# Fitting a minibinder to a Ceetrepovirus ssDNA binding protein

How can a small helical protein cover exposed aromatic and methionine side chains while also satisfying the charged and polar groups around them? That is the problem posed by this site, a surface of strands and loops on the single-stranded DNA (ssDNA) binding protein of Ceetrepovirus.

Target sequence: MGFSIPITRVKSSDVEKARADSGQGQRYDGPTPPPGLYNTKIKKVWYQETRKGDPALNVLFEIHEEGANEVYNGAGAFRMFMIPTDPSYEHFSIQVSSIESLLLALSDGTYTYDDFLADANAGRIITGKKKSESDKKTPIEQMGRLKITGEQTAQIKTKVQTYNGDERIEVHYVLSKPLKKKKVADIDMDFDDDDTDLDDWMSEND

Starting binder, 67 residues: SPITFDELQDKLDDFLDEFFGKMTEDSNSKFQFIAGAFFSNGDDLTDEELEKIDDMLDDLYEEMESQ

Modelled complex:
Amino acid sequence: MGFSIPITRVKSSDVEKARADSGQGQRYDGPTPPPGLYNTKIKKVWYQETRKGDPALNVLFEIHEEGANEVYNGAGAFRMFMIPTDPSYEHFSIQVSSIESLLLALSDGTYTYDDFLADANAGRIITGKKKSESDKKTPIEQMGRLKITGEQTAQIKTKVQTYNGDERIEVHYVLSKPLKKKKVADIDMDFDDDDTDLDDWMSEND
Amino acid sequence: SPITFDELQDKLDDFLDEFFGKMTEDSNSKFQFIAGAFFSNGDDLTDEELEKIDDMLDDLYEEMESQ
């Protein structure tokens, strides 16, 4: 014989908010995905900076595969992408390449680092509501015209890192998508996209 | 007493303030592991998980100071 519990003050929106606030019940408990190439959804992007003002984008990817790799679906992969702010910095070009690969993936080839610079400088980076003044996990919802929905896709190359007996997948790099914007014809006519400036931009030597 | 989520977040920020631009491929990989462990499950880390992350960050800090 079943029974009922009258829970009338809790709506689906309250449950959705609780999930978003806690992350509880969304944990992946399957096997660690082996190193490889994985199709993912870009689930969250949020802004962080150090107290000294060094800005970063934190990104959470979620594996979303078909076929044999479906067993890994739901596995999360995290990466912090430092935002390049100093052209004289030794690794500036690698930082730009890294972030632009992410932006091109988020936009299916239509949003570049130049677009990000313009939108950031003009105050067009839109976040959700903070839970507190110290909340550094408030997601970016929009960058200029680019809405971040949790359904944008990227292919990532992964490693497996083991640290203190725990395994976690590591995002080695995000595979770029071809630039599709109108300015490709105007700006990128001399761009040598055939060269290898995307190789190992996150790994110095393997 | 166990480190709190907010205290560990502050330690991560302090680490970045001190070592941004000074990391090798190896130390960056370790940092990304630690940050991933901290950020992937939101605020839903147990005391045991927080202590484990804190220990990893302390170890990385000592490694960085020895360079």

All structures and binding effects here are computed predictions, with no experimental measurements behind them. Each mutant is compared with the parent, the best design so far. Replacements are always in the binder.

## Glu25→Lys and Phe33→Gln

In helix 2, Glu25 grazes target Lys159, while Phe33 lies against the target's turn from Gln161 to Arg168. What happens with lysine and glutamine in their places?

The mutant ranks far lower and is dropped. It cannot be placed reliably on the target, so its contacts are unknown. Loss of the ring and repulsion between lysines are both plausible causes.

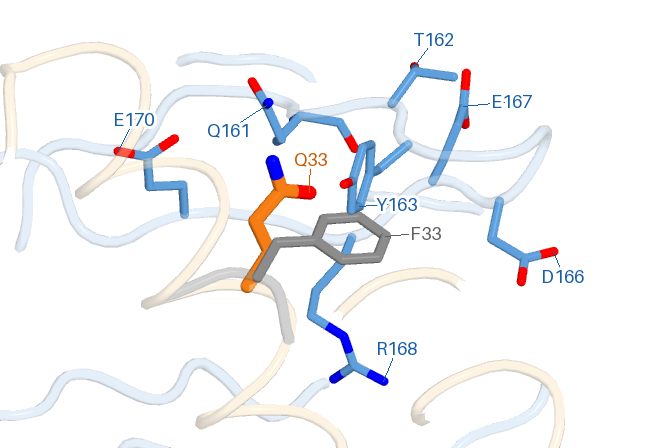
Phe33→Gln, overlaid on the parent's pose, with the old side chain gray, the new one orange and target residues including Gln161, Tyr163 and Arg168 blue. In every panel, a dashed line is a polar contact in that particular model; a bond that most other predictions lack is treated as absent in the text.

## Asp13→Trp and Phe33→His

Asp13, in helix 1, hydrogen-bonds to target Gln48 and pairs with target Lys136; Phe33 rests on the turn. How do tryptophan and histidine compare?

This mutant is predicted to bind better and becomes the parent. Trp13 covers target Gln48 and Met80. His33 preserves the packing and adds hydrogen bonds to target Asp166 and the Gln161 backbone. Either the broad indole or the polar ring could explain the gain.

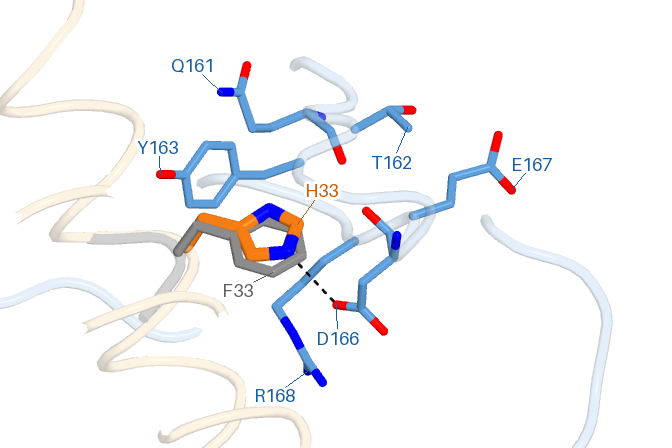
Phe33→His beside target Gln161, Tyr163, Asp166 and Arg168.

## Ala35→Asp and Glu49→Lys

Ala35 in helix 2 touches target Phe78, and Glu49 in helix 3 forms a salt bridge with target Arg27. What do aspartate and lysine do here?

The predicted effect is strongly negative, with no dependable binding geometry, and the parent stays. Aspartate probably buries a charge against the aromatic ring, while lysine may repel the arginine.

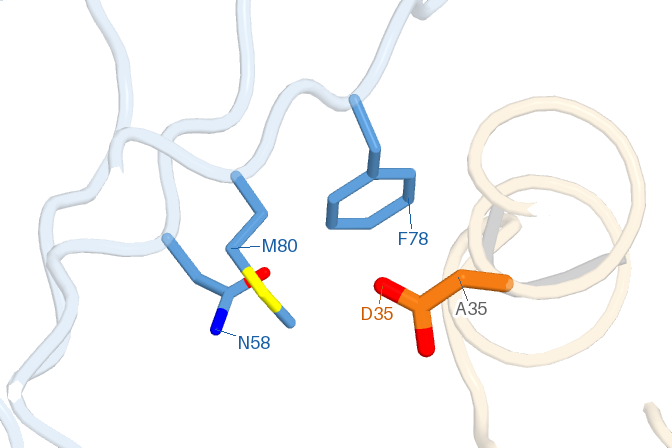
Ala35→Asp with target Asn58, Phe78 and Met80.

## Asp17→Gln and Asp44→Tyr

Asp17 in helix 1 hydrogen-bonds to target Thr50 and the backbone of Arg51 and Lys52. The backbone of binder loop residue Asp44 bonds to target Arg27. What follows from replacing both acids?

The mutant comes out far behind in the prediction. Gln17 keeps the backbone bonds but loses the one to Thr50, and Tyr44 finds no lasting partner. Short, negative side chains may better suit these positively charged target loops.

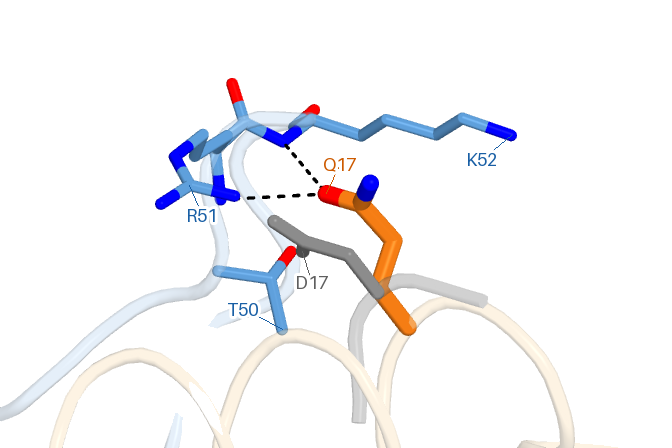
Asp17→Gln beside target Thr50, Arg51 and Lys52.

## Phe39→Met and Leu45→Ala

Phe39 in helix 2 nestles against target Trp46 and Phe78, while loop residue Leu45 only brushes target Arg27. How do methionine and alanine fare?

The modelled interface deteriorates sharply. Met39 still reaches both aromatics and adds target Lys137, but binder Asp17 and His33 lose some bonding to the target backbone. A flexible chain may substitute poorly for a flat ring, though shortening Leu45 could also matter.

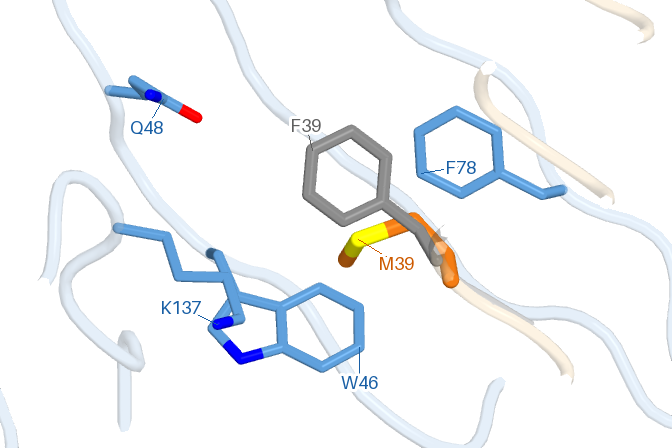
Phe39→Met among target Trp46, Gln48, Phe78 and Lys137.

## Phe20→His and Ala35→Val

Phe20, in a binder loop, contacts target Met82 and Tyr89, and Ala35 faces target Phe78. Where do histidine and valine leave the design?

It ranks far lower. His20 only skims the target, Val35 still meets Phe78, and binder Phe31 loses target Met80. Position 20 may need a nonpolar side chain, and position 35 may have little room beyond a methyl group.

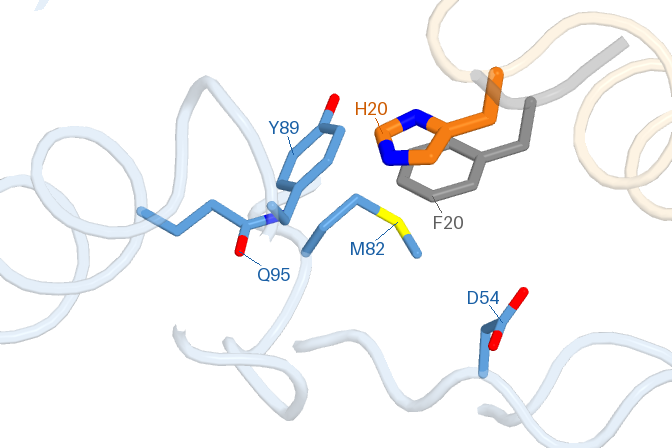
Phe20→His with target Asp54, Met82, Tyr89 and Gln95.

## Phe39→Leu and Glu63→Asn

Phe39 touches target Trp46 and Phe78, and Glu63 in helix 3 hydrogen-bonds to target Tyr163. What is the effect of leucine and asparagine?

The mutant is predicted to bind much worse. Leu39 meets target Phe78 and Lys137 but misses Trp46, while Asn63 makes no stable contact. As with methionine, hydrophobicity alone seems insufficient at position 39, although neither mutant isolates that replacement.

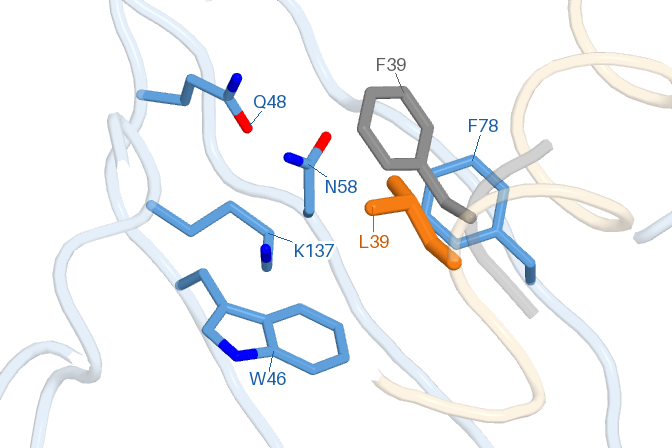
Phe39→Leu near target Trp46, Phe78 and Lys137.

## Asp14→Glu and Glu49→Met

Asp14 in helix 1 forms a salt bridge with target Arg51, as Glu49 does with target Arg27. How does the interface respond to glutamate and methionine?

It deteriorates greatly in the model. Glu14 retains its bridge, but Met49 has no steady partner, and binder Asn41 and Asp44 also lose contacts with Arg27. The acid at position 49 may hold that arginine in place for its neighbours.

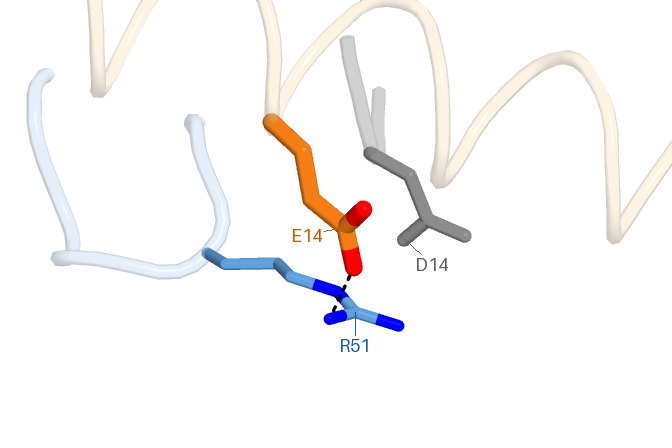
Asp14→Glu beside target Arg51.

## Asp10→Trp and His33→Asn

Asp10 in helix 1 lightly touches target Arg51, while His33 both packs and hydrogen-bonds along the target's turn. What do tryptophan and asparagine bring?

The predicted effect is large and negative. Trp10 leans on Arg51. Asn33 touches target Gln161 and Arg168 and bonds to Glu170, but gives up Tyr163 and Asp166. An amide probably cannot fill this site as a ring does, which also fits the earlier glutamine.

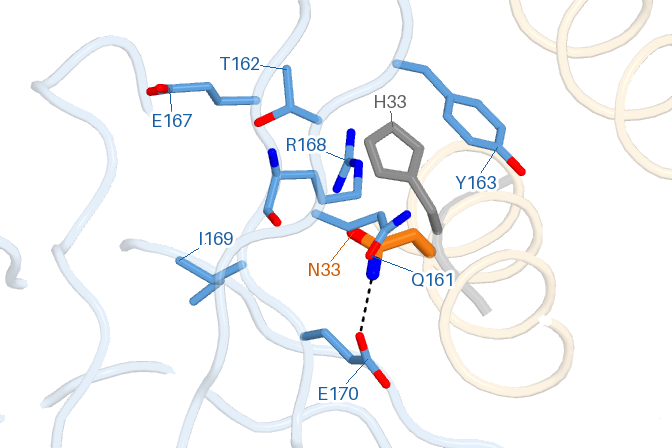
His33→Asn with target Gln161, Tyr163, Arg168 and Glu170.

## Ser40→Ile and Asp59→Ser

Ser40 in helix 2 scarcely reaches target Leu60, Phe78 and Arg168, and Asp59 in helix 3 hydrogen-bonds to target Asn164. What happens with isoleucine and serine?

The modelled interface improves, and both replacements are carried forward. Ile40 settles against target Leu60, Gly76, Ala77 and Phe78. Ser59 keeps the Asn164 bond and touches target Tyr163. Covering the nonpolar patch is a likely benefit, though serine may contribute.

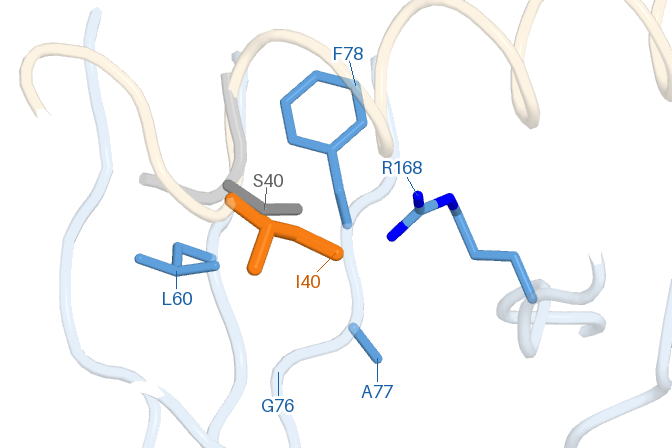
Ser40→Ile beside target Leu60, Gly76, Ala77 and Phe78.

## Trp13→Phe and Phe31→Arg

Trp13 lies across target Gln48, Thr50 and Met80, and binder Phe31 in helix 2 touches the same methionine. How do phenylalanine and arginine compare?

The mutant falls far behind in the prediction and has no trustworthy placement on the target. A smaller ring and a new charge may strip away the nonpolar cover around Met80, but there are no contacts to confirm this.

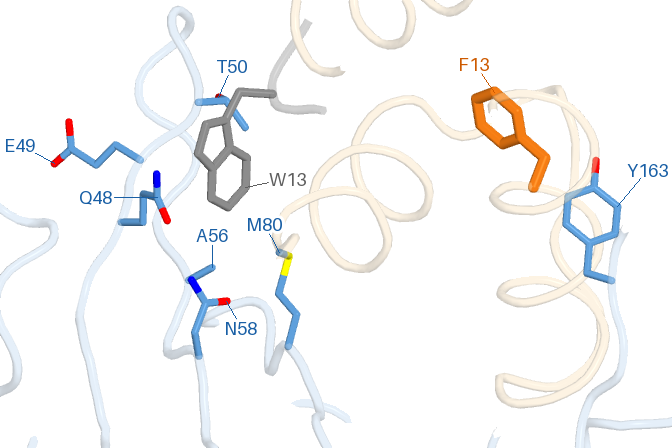
Trp13→Phe, overlaid on the parent's pose, with target Gln48, Thr50, Ala56 and Met80.

## Gln32→His and Ala37→Gln

In helix 2, Gln32 rests on target Met80 and bonds to its backbone, while Ala37 touches target Arg168. What comes of histidine and glutamine here?

The mutant ranks far lower. His32 keeps the backbone bond but shifts its packing to target Phe78 and Arg79, and Gln37 still meets Arg168. Binder His33 loses its bond to the side chain of target Asp166, suggesting that the larger residues disturb the nearby fit.

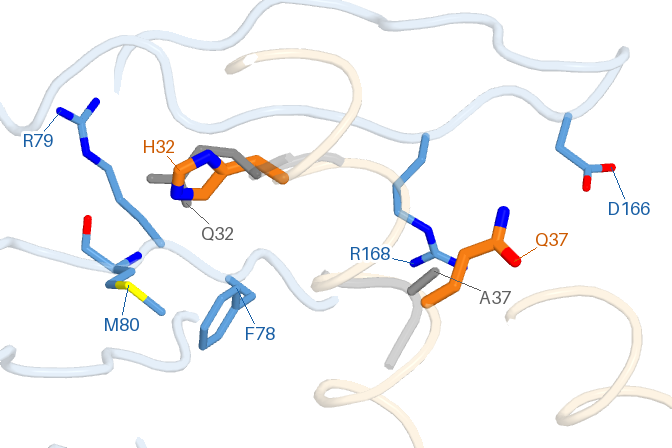
Gln32→His and Ala37→Gln with target Phe78, Arg79, Met80, Asp166 and Arg168.

## Asp6→Glu and Phe20→Trp

Asp6 in helix 1 has no regular target partner, and Phe20 sits against target Met82. What do glutamate and tryptophan change?

Predicted binding is about the same, so the parent stays. Glu6 remains unengaged, while Trp20 touches target Asp54 as well as Met82. Position 20 apparently accommodates extra bulk without profiting from it.

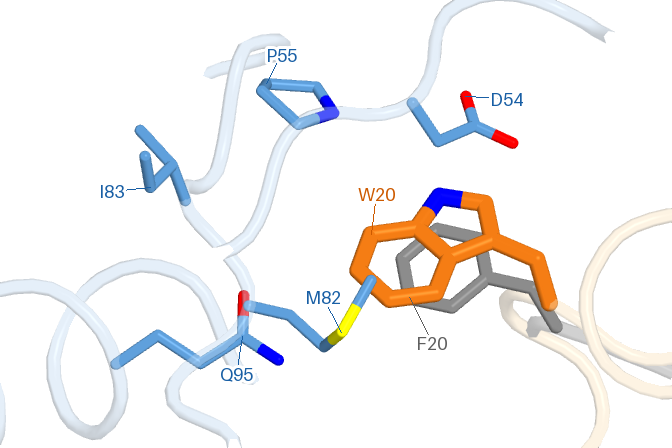
Phe20→Trp near target Asp54, Pro55 and Met82.

## His33→Phe and Ile40→Ala

His33 hydrogen-bonds to target Asp166, and Ile40 covers the patch around target Leu60 and Phe78. How does the design fare with phenylalanine and alanine?

It is predicted to bind much worse. Phe33 lies along the turn without the hydrogen bonds, and Ala40 hardly reaches the target. Both losses plausibly count, but their shares cannot be separated.

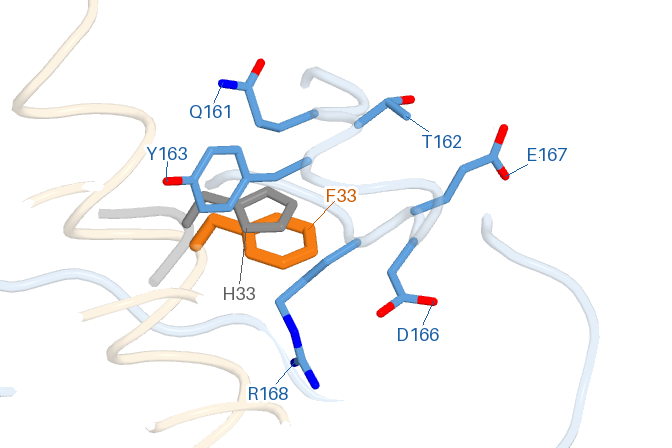
His33→Phe beside target Gln161, Tyr163, Asp166 and Arg168.

## Phe20→Leu and Phe39→Tyr

Phe20 contacts target Met82, and Phe39 contacts target Trp46 and Phe78. What is the effect of leucine and tyrosine?

The mutant comes out ahead in the prediction and becomes the parent. Leu20 touches target Asp54 and Met82. Tyr39 keeps both aromatic partners and hydrogen-bonds to target Gln48, while binder Trp13 gains target Glu49 and Ala56. Adding a hydroxyl while retaining the ring may help, as may leucine's fit.

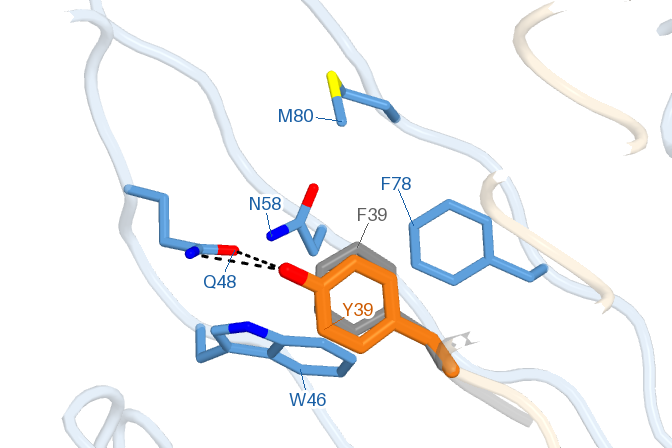
Phe39→Tyr among target Trp46, Gln48 and Phe78.

## Asn41→Asp and Asp43→Glu

Asn41 in helix 2 touches target Arg27, whereas binder loop residue Asp43 has no persistent contact. What do aspartate and glutamate do?

The ranking is essentially unchanged, and the parent is retained. Asp41 forms a salt bridge with target Arg27, and Glu43 with target Lys131. However, binder Asp44 loses its bridge to Arg27, and Trp13 its bond to target Gln48, so gains and losses may cancel.

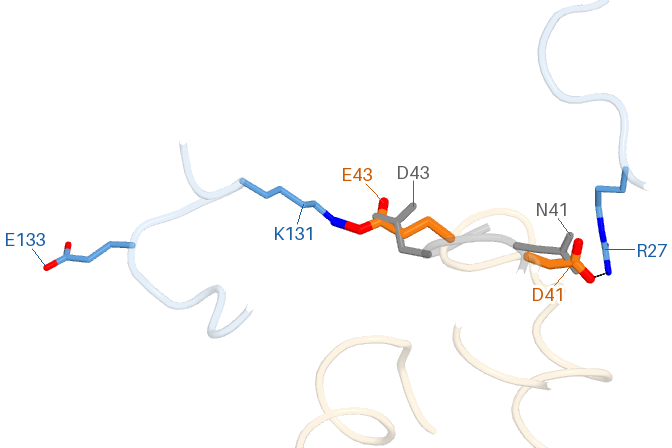
Asn41→Asp and Asp43→Glu with target Arg27, Lys131 and Glu133.

## Asp13→Trp, Phe20→Leu, Phe33→His, Phe39→Tyr, Ser40→Ile and Asp59→Ser

The best design overall carries these replacements. It ranks far higher than the start, and its interface is predicted with confidence.

Final sequence: SPITFDELQDKLWDFLDEFLGKMTEDSNSKFQHIAGAFYINGDDLTDEELEKIDDMLDSLYEEMESQ

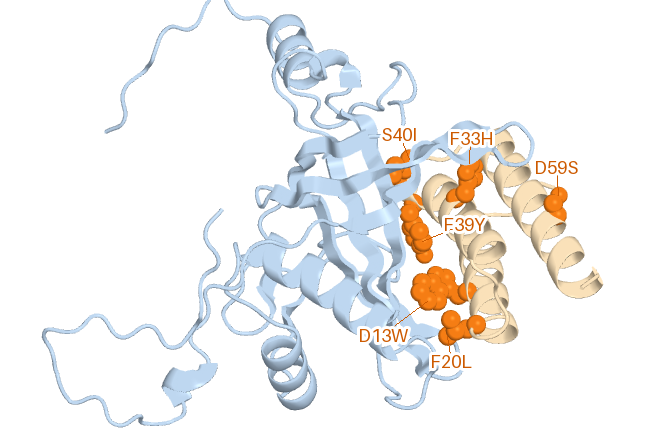
The final complex, with the target pale blue, the binder pale orange and side chains that differ from the start as orange spheres.

## What does this target want from a binder?

Because replacements come in pairs, individual preferences remain inferences. Along binder helix 2, the predictions favor a hydrogen-bonding ring at position 33 for the target's turn, tyrosine at 39 for target Trp46, Phe78 and Gln48, and a branched nonpolar residue at 40 for the patch around target Leu60. They also favor binder Trp13, Phe31 and Gln32 around target Met80, and a hydrophobic residue at position 20 against target Met82.

At the edges, the predictions favor keeping binder Asp17 by the target's Arg51 loop, Glu49 by target Arg27 and Glu63 by target Tyr163, while further salt bridges bring no evident gain. They disfavor removing the rings at binder positions 33 and 39, enlarging the alanines at 35 and 37, and placing charges against target Phe78 or Met80.